Tuning an antibody Fv against a PadR family regulator

The target is a bacterial DNA-binding transcriptional regulator of the PadR family: MRINEFFSSFIKIHILHHCEKEEIYGVWMMEELKEHGYKISPGSLYPMLKNLEEKGLIRSRVEQIGKVKRKFYRITSKGKKELFAAKAKLKELIGEILSK

The starting binder is an antibody Fv: VH: EVQLVESGGGLVQPGGSLRLSCAASGFTLSFFFMNWVRQAPGKGLEWVGEINKEYKIDTTHYAESVKGRFTISRDDSKNSLYLQMNSLKTEDTAVYYCARISGTRDFADDRSENYKPWGQGTTVTVSS VL: DIVMTQTPLSLSVTPGQPASISCKSSQSLVMDNGYTLLNWVLQKPGQSPQRLIYEVSKRASGVPDRFSGSGSGTDFTLKISRVEAEDVGVYYCMQLADRPTFGQGTKLEIK

Predicted starting complex, target first:
């Protein structure tokens, strides 16, 4: 499934969910999303992560040893509030769409 | 809380083998560079080797003094790190630490929680 | 490997007095992204090592503000503004710019 504007919101919710549970990094997140059936590339994922950080919903740090670096992401307080609101709207939407 | 606990140390004869274990709790061990560091009696700290996971492949590096004799591995299901030591020499006598070492800020620094990125160590004695 | 050279190797300090430890690396520890990957580690008697300082000058969680780090490139200094009894132990600089290496250690004792 190619990422597009329609599915980008679901992917962002996935990102926020995992960033709430613990520190995560881009390569791991990309693999996690592929396991859920999304076709995602670095060119799609990293701009989403950058956008979420610019909005203050997640923040990052760099762990670096030698030439190898890994950027970890974790949810902020603002991001937790946004995730909570998004989950509430998702629950409402599922109830309407999947009901008779 | 982040914790590392080493085990498996003991007395072994030169040329023998020993396997050390390091159990991690409070974090996903495979997300980080993990290190073995040793300290011979009365001596300073010496890096032994590292393991890092990139996607699906583990990359290991070793100090020249142990290369070819020591092997670092990881079991993700047990969140545990291992050091297999073969062809042991008297010079390998030391306290062995497993460590999550970062040169930059860790998110644990922001939470003011106890953060113990070095284990308590396990003692290996190689003597005849 | 990057060689880390500490001086002095031993310090004996009267409580309340300052202490200073020098560390020199054989190569620059500045990475392409601007980080300088130099840590200070303390090993108290009978304990495992603990991180005091990272990125040259940043204190780890729970480390008192009497500890300060400074330096650049290849020359680094750890200072303790007023030594207390609990500061006894061996101080190591270590680099993470390449495969980790440690200085020889500086043993701090109280007079």
């Amino acid at each position: 499934m190619r990422i597009n504007e329609f599915f980008s919101s679901f992917i962002k919710i996935h990102i926020l969910h995992h960033c709430e549970k613990e520190e995560i990094y881009g390569v791991w997140m990309m693999e996690e999303l592929k396991e859920h059936g999304y076709k995602i590339s670095p060119g799609s994922l990293y701009p989403m992560l950058k956008n979420l950080e610019e909005k203050g919903l997640i923040r990052s740090r760099v762990e670096q040893i030698g030439k190898v670096k890994r950027k970890f992401y974790r949810i902020t307080s603002k991001g937790k509030k946004e995730l909570f609101a998004a989950k509430a709207k998702l629950k409402e939407l599922i109830g309407e769409i999947l009901s008779k | 809380e982040v914790q590392l606990v080493e085990s498996g140390g003991g007395l072994v004869q030169p040329g023998g083998s020993l396997r050390l274990s390091c159990a991690a709790s409070g974090f996903t061990l495979s997300f980080f560079f993990m290190n073995w560091v040793r300290q011979a009696p009365g001596k300073g700290l010496e890096w032994v080797g590292e393991i890092n996971k990139e996607y699906k492949i583990d990359t290991t590096h070793y100090a020249e003094s142990v290369k070819g004799r020591f092997t670092i591995s990881r079991d993700d299901s047990k969140n545990s790190l291992y050091l297999q030591m073969n062809s042991l020499k008297t010079e390998d006598t030391a306290v062995y630490y497993c460590a999550r070492i970062s040169g930059t800020r860790d998110f644990a620094d922001d939470r003011s929680e106890n953060y113990k990125p070095w284990g308590q160590g396990t003692t290996v004695t190689v003597s005849s | 490997d990057i060689v880390m050279t500490q001086t002095p190797l031993s310090l004996s300090v009267t409580p309340g007095q300052p202490a200073s430890i020098s560390c020199k690396s054989s190569q620059s520890l500045v990475m392409d992204n601007g980080y300088t990957l130099l840590n200070w580690v303390l090993q108290k008697p009978g304990q495992s090592p603990q991180r005091l300082i990272y990125e040259v000058s940043k204190r780890a969680s729970g480390v008192p503000d009497r500890f300060s780090g400074s330096g650049s490139g290849t020359d680094f200094t750890l200072k303790i503004s007023r030594v207390e009894a609990e500061d006894v132990g061996v101080y190591y600089c270590m680099q993470l710019a390449d495969r980790p290496t440690f200085g020889q250690g500086t043993k701090l004792e109280i007079k």

The site spans target strands within R59 to R74 and a neighboring loop and helix from E22 to E31, mixing charged side chains with aromatic ones. Numbering runs sequentially along each chain, without an antibody numbering scheme.

All structures and binding effects here are computed predictions, and none comes from an experiment. Each candidate is built from and compared with the template, the best design so far.

Problem: What does heavy-chain F32M do in CDR-H1?

Solution: It ranks about the same, so the template stays. Methionine keeps the phenylalanine's contact with target F72 but leaves E63, while heavy-chain F33 picks up target E63 and Q64, perhaps compensating.

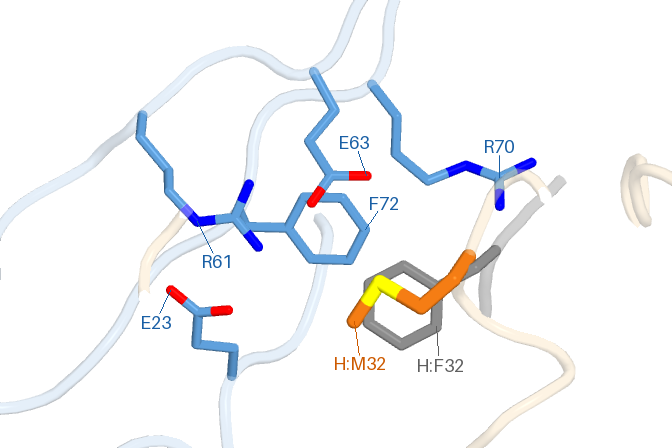
Heavy-chain F32M near target E63 and F72, with the old side chain gray, the new one orange and target residues blue. In every panel, a dashed line is a polar contact in that particular model; the text follows the consensus of the predictions, so the two can differ.

Problem: How does heavy-chain Y55N fare with light-chain D98A?

Solution: The pair is a predicted loss. The tyrosine rests on target V27 and hydrogen-bonds to E31, while the aspartate only grazes target G66. Asparagine may be too short to stand in, but there is no reliable pose to check.

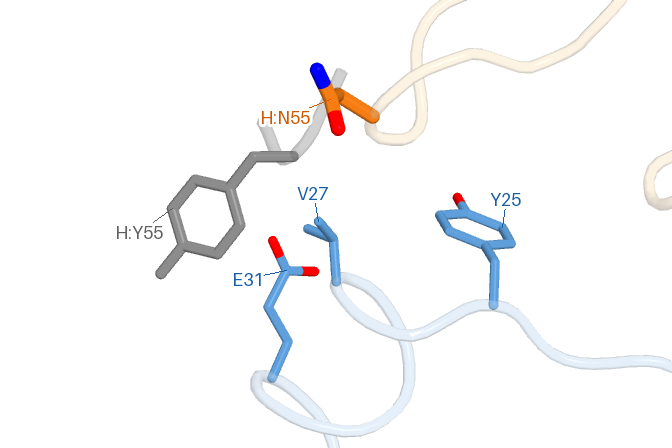
Heavy-chain Y55N beside target Y25, V27 and E31.

Problem: What follows from heavy-chain F31Y/F107S?

Solution: The candidate ranks lower. In the template, heavy-chain F31 lies against target E22, Y25, W28 and F72, and heavy-chain F107 covers target E23, R59 to R61, F72 and R74. Serine probably cannot fill that space, though the new pose is uncertain and either substitution could be responsible.

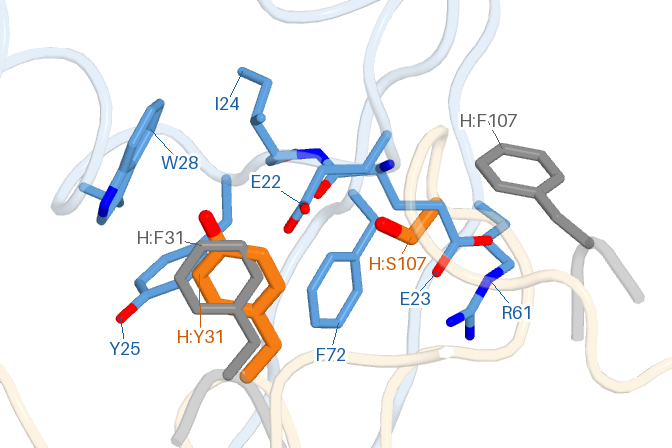
Heavy-chain F31Y/F107S overlaid on the template pose, near target Y25, W28, R61 and F72.

Problem: How does heavy-chain F32E/R111Q compare?

Solution: It is computed to be unfavorable. Glutamine removes a positive charge near target R74, but glutamate puts a negative one where a ring meets target E63 and F72. That cost may outweigh any relief, although the new contacts are unresolved.

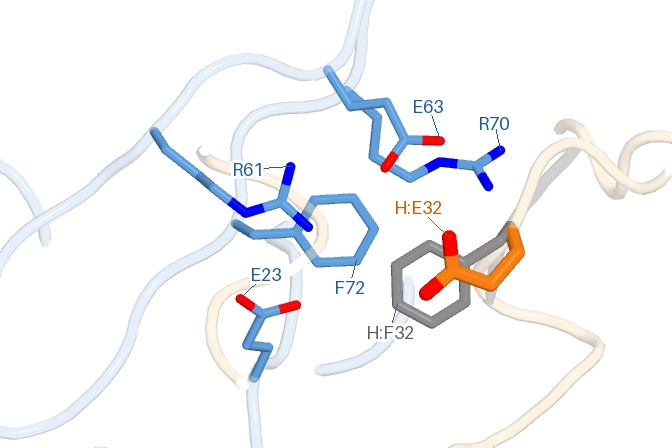
Heavy-chain F32E overlaid on the template pose, near target E23, E63 and F72.

Problem: What about heavy-chain K53Q/F107N?

Solution: This pair is inferior by the score. The lysine bonds to target R70 through its backbone, which glutamine could also do. Suspicion therefore falls on losing the phenylalanine's broad packing, with no dependable structure to confirm it.

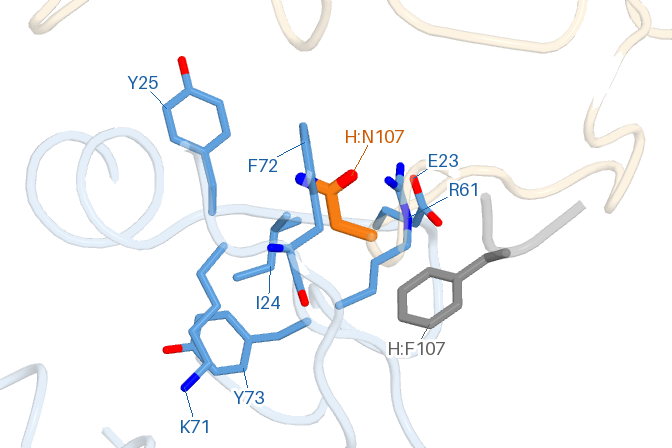
Heavy-chain F107N overlaid on the template pose, near target E23, R61 and F72.

Problem: What does heavy-chain A108E do in CDR-H3?

Solution: It brings a large predicted gain and becomes the template. Alanine has no lasting target contact, whereas glutamate forms a salt bridge with target R74. Heavy-chain D106 also gains a bridge to target R61. Acidic side chains appear to suit this arginine-rich face.

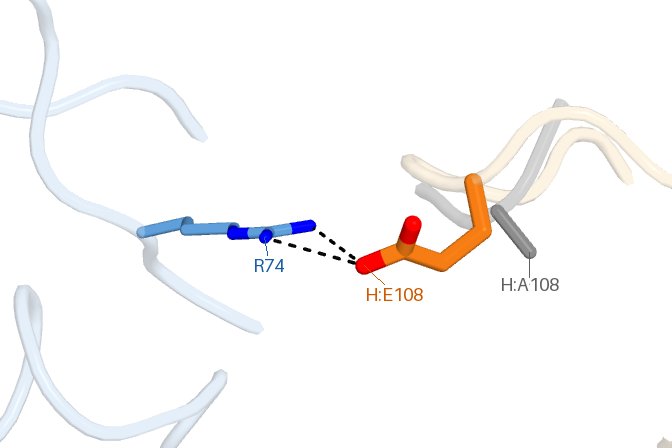
Heavy-chain A108E beside target R74.

Problem: How does light-chain N33L/Y35R fare in CDR-L1?

Solution: The modelled interface deteriorates sharply. The asparagine hydrogen-bonds to target Q64, and the tyrosine leans on target V62. The candidate cannot be placed reliably, but leucine's side chain cannot make that bond, and arginine may be a poor partner for valine.

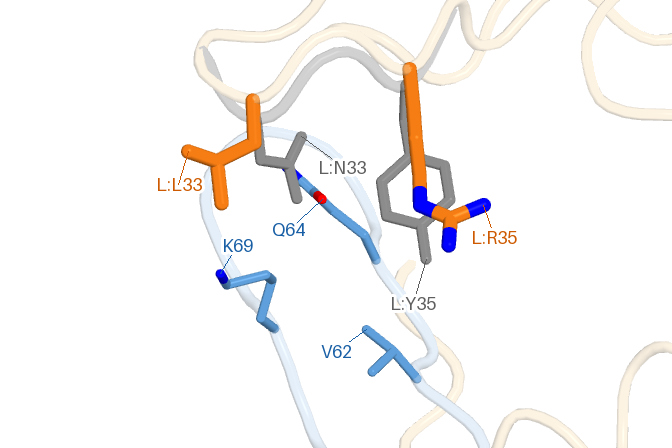
Light-chain N33L/Y35R overlaid on the template pose, near target V62, Q64 and K69.

Problem: What happens with heavy-chain R100K/G103R?

Solution: It ranks far lower. Heavy-chain R100 bridges to target E23 while close to R61, and the glycine skims target Q64. Lysine might disturb the bridge, or the new arginine might crowd the loop; the uncertain pose leaves both possibilities open.

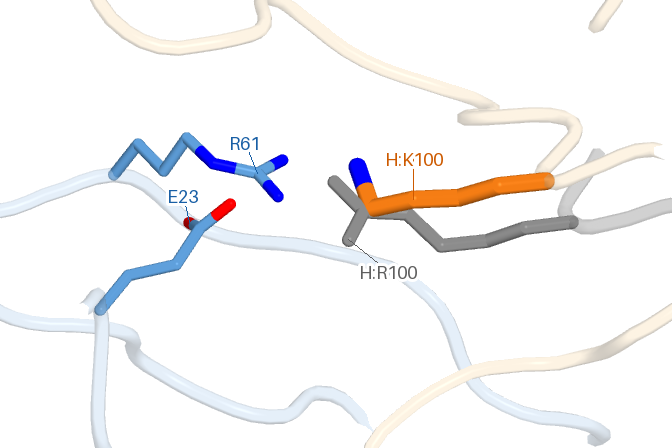
Heavy-chain R100K beside target E23 and R61.

Problem: Where does heavy-chain T104S with light-chain L96Y land?

Solution: The result is a large predicted loss. The threonine bonds to the backbone of target V62, and the leucine's backbone pairs with that of target G66. Both bonds could survive in principle, so these contacts do not explain the drop, and no clear pose emerges.

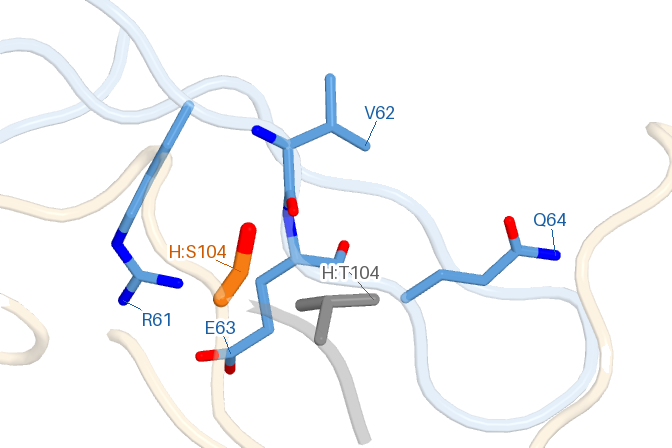
Heavy-chain T104S overlaid on the template pose, near target R61 to Q64.

Problem: What is the effect of heavy-chain T28P/N52R?

Solution: The modelled interface deteriorates. Proline still touches target E22 but loses threonine's backbone and side-chain hydrogen bonds to it. Arginine trades asparagine's bond to target R70 for contact with V68, and heavy-chain F31 leaves target F72. New packing nearby apparently fails to compensate.

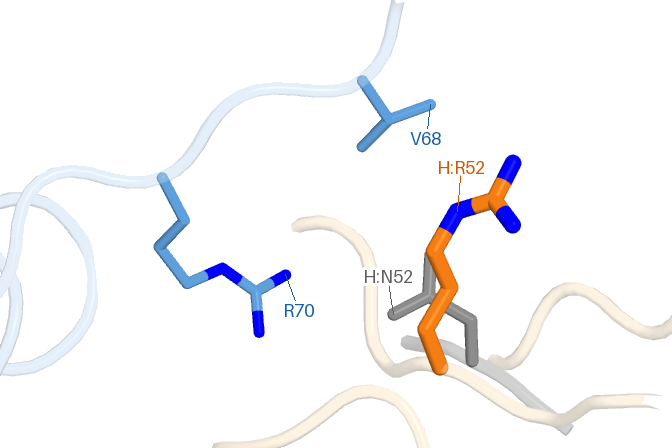
Heavy-chain N52R beside target V68 and R70.

Problem: How does heavy-chain S102Y/F107M compare?

Solution: It is far inferior by the score. The serine only brushes target R61 and E63, where tyrosine may not fit, and methionine may cover the strands less well than a flat ring. The pose is unreliable, and the two effects cannot be separated.

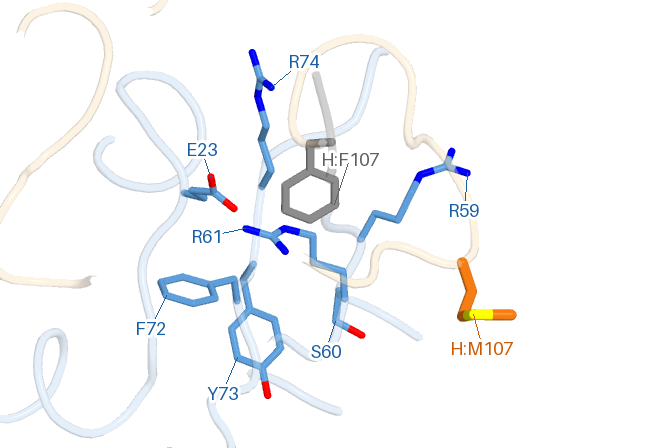
Heavy-chain F107M overlaid on the template pose, near target R59 to R61 and F72 to R74.

Problem: What does heavy-chain F27L do in CDR-H1?

Solution: It is computed to be strongly unfavorable. Only a glancing contact with target E22 disappears locally. Farther away, heavy-chain D106 loses its bridge to target R61 and heavy-chain R111 approaches target R74, although heavy-chain R100 gains a bridge to target E63. The ring may act indirectly, by supporting loop shape.

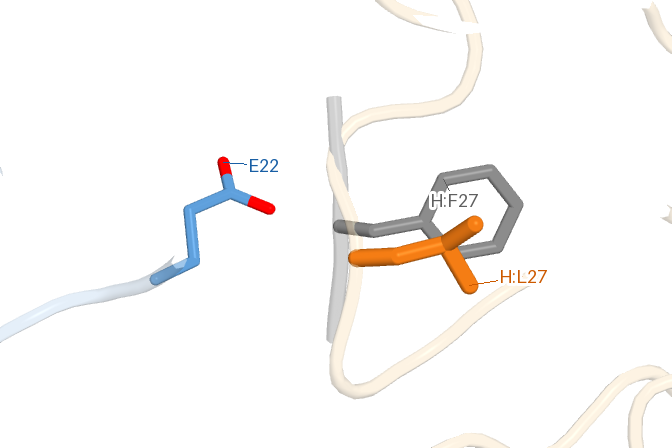
Heavy-chain F27L beside target E22.

Problem: What follows from heavy-chain K53R/D106E?

Solution: The candidate ranks higher, and both substitutions carry forward. Arginine keeps the backbone bond to target R70. Glutamate keeps the bridge to target R61, despite nearing the acidic E23 and E63, and heavy-chain R105 gains a bond to the backbone of target S60. The longer acid may let the loop settle, but neither substitution is tested alone.

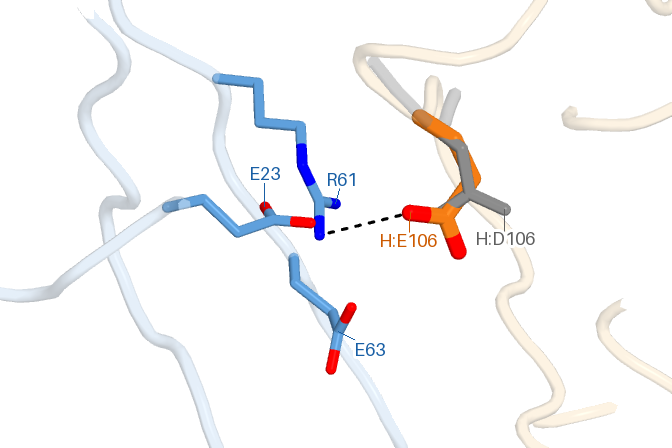
Heavy-chain D106E beside target E23, R61 and E63.

Problem: What about heavy-chain E106G?

Solution: This gives a large predicted loss. Glycine removes the repulsion from target E23 and E63, but also the bridge to R61, and no trustworthy pose remains. The bridge, or the restraint a side chain puts on the loop, seems to matter more than the repulsion.

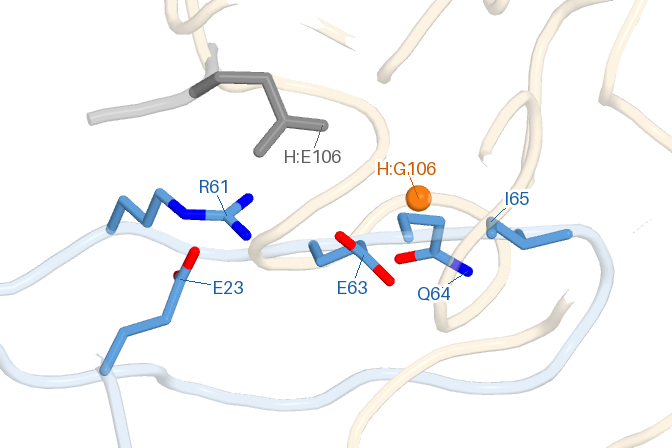
Heavy-chain E106G overlaid on the template pose, near target E23, R61 and E63.

Problem: How does heavy-chain F32Q/F107I fare?

Solution: It ranks far lower. Glutamine only grazes the target where phenylalanine presses on its E23 and F72. Isoleucine retains just target R61 from the other ring's wide footprint, and heavy-chain R100 loses its bridge to target E23. Reduced aromatic packing is a likely cause.

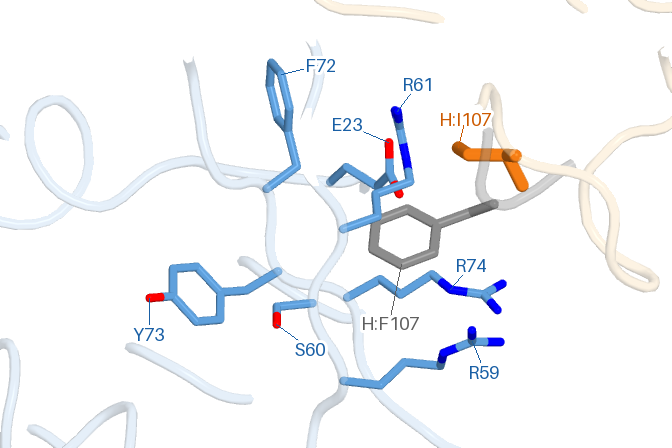
Heavy-chain F107I beside target E23, R59 to R61 and F72 to R74.

Problem: What does heavy-chain N52K do in CDR-H2?

Solution: It is computed to be unfavorable. Like arginine earlier, lysine rests on target V68 and gives up the hydrogen bond to R70. Despite new contacts elsewhere, including a bridge from heavy-chain D110 to target R74, a short neutral partner seems to suit target R70 better than a long positive one.

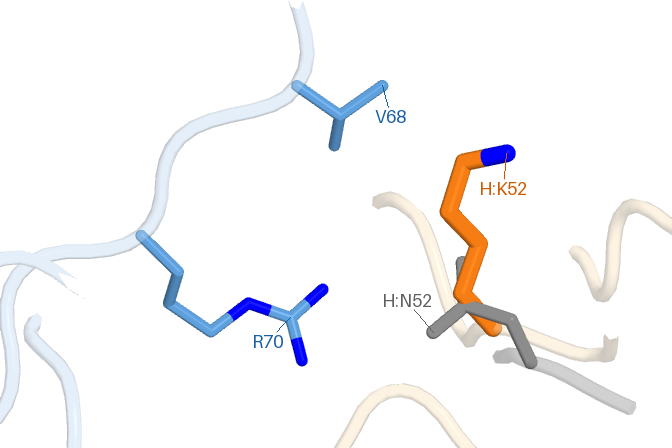
Heavy-chain N52K beside target V68 and R70.

Problem: Where does heavy-chain F32Y with light-chain M31L land?

Solution: The modelled interface improves, making this the template. Tyrosine preserves the ring's packing against target E23 and F72 and adds a hydrogen bond to E23. Leucine contacts target Q64, where methionine meets G66. Either substitution may help, even though heavy-chain F107 slips off target F72 and Y73.

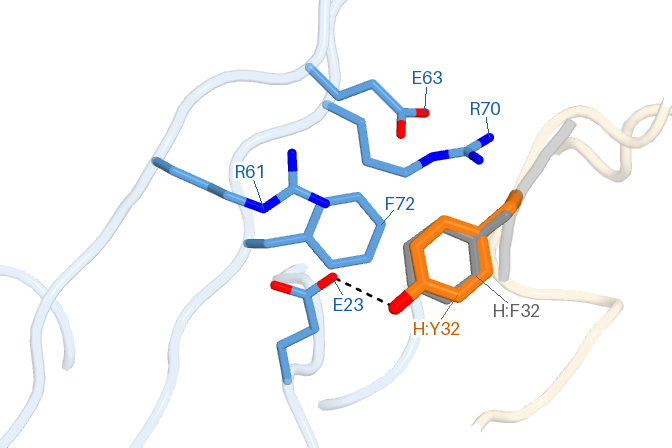
Heavy-chain F32Y beside target E23 and F72.

Problem: What happens with light-chain L31N?

Solution: It is inferior by the score. Asparagine keeps leucine's contact with target Q64 and adds a bond to the backbone of G66, so the contacts do not explain the loss. Stripping water from the amide may cost more than the bond returns.

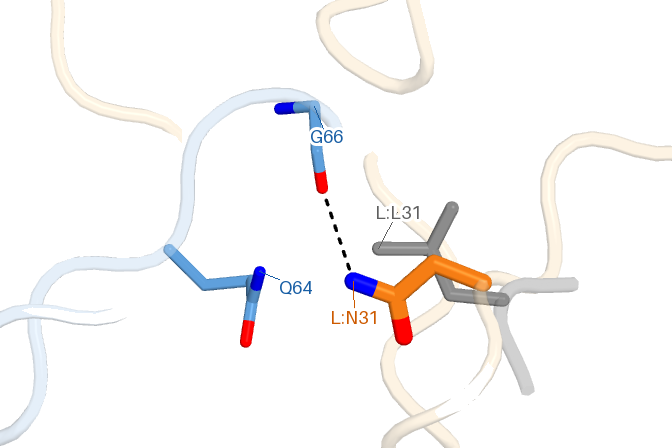
Light-chain L31N beside target Q64 and G66.

The best design carries heavy-chain F32Y/K53R/D106E/A108E and light-chain M31L, has a confidently predicted interface and ranks far higher than the start: VH: EVQLVESGGGLVQPGGSLRLSCAASGFTLSFYFMNWVRQAPGKGLEWVGEINREYKIDTTHYAESVKGRFTISRDDSKNSLYLQMNSLKTEDTAVYYCARISGTREFEDDRSENYKPWGQGTTVTVSS VL: DIVMTQTPLSLSVTPGQPASISCKSSQSLVLDNGYTLLNWVLQKPGQSPQRLIYEVSKRASGVPDRFSGSGSGTDFTLKISRVEAEDVGVYYCMQLADRPTFGQGTKLEIK

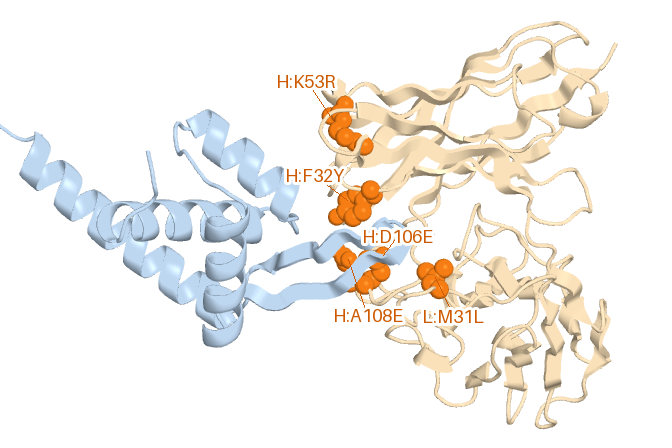
The final complex, with the target pale blue, the binder pale orange and side chains that differ from the start as orange spheres.

Against this target, the predictions favor acids in CDR-H3 facing the strand arginines: heavy-chain E108 for target R74 and heavy-chain E106 for target R61. They also favor rings at heavy-chain F31, Y32 and F107, over the patch around target E23 and F72. Every candidate replacing heavy-chain F107 ranks lower, though each carries a second substitution, and methionine is tolerated at heavy-chain position 32.

Around that core, the favored design pairs heavy-chain T28, N52 and R100 with target E22, R70 and E23, respectively, through polar contacts. Target Q64 meets nonpolar light-chain L31 and hydrogen-bonding light-chain N33, with the ring of light-chain Y35 alongside.

The predictions argue against long positive side chains at heavy-chain position 52, glycine at heavy-chain 106, asparagine at light-chain 31, and leucine in place of heavy-chain F27, even though that ring hardly meets the target.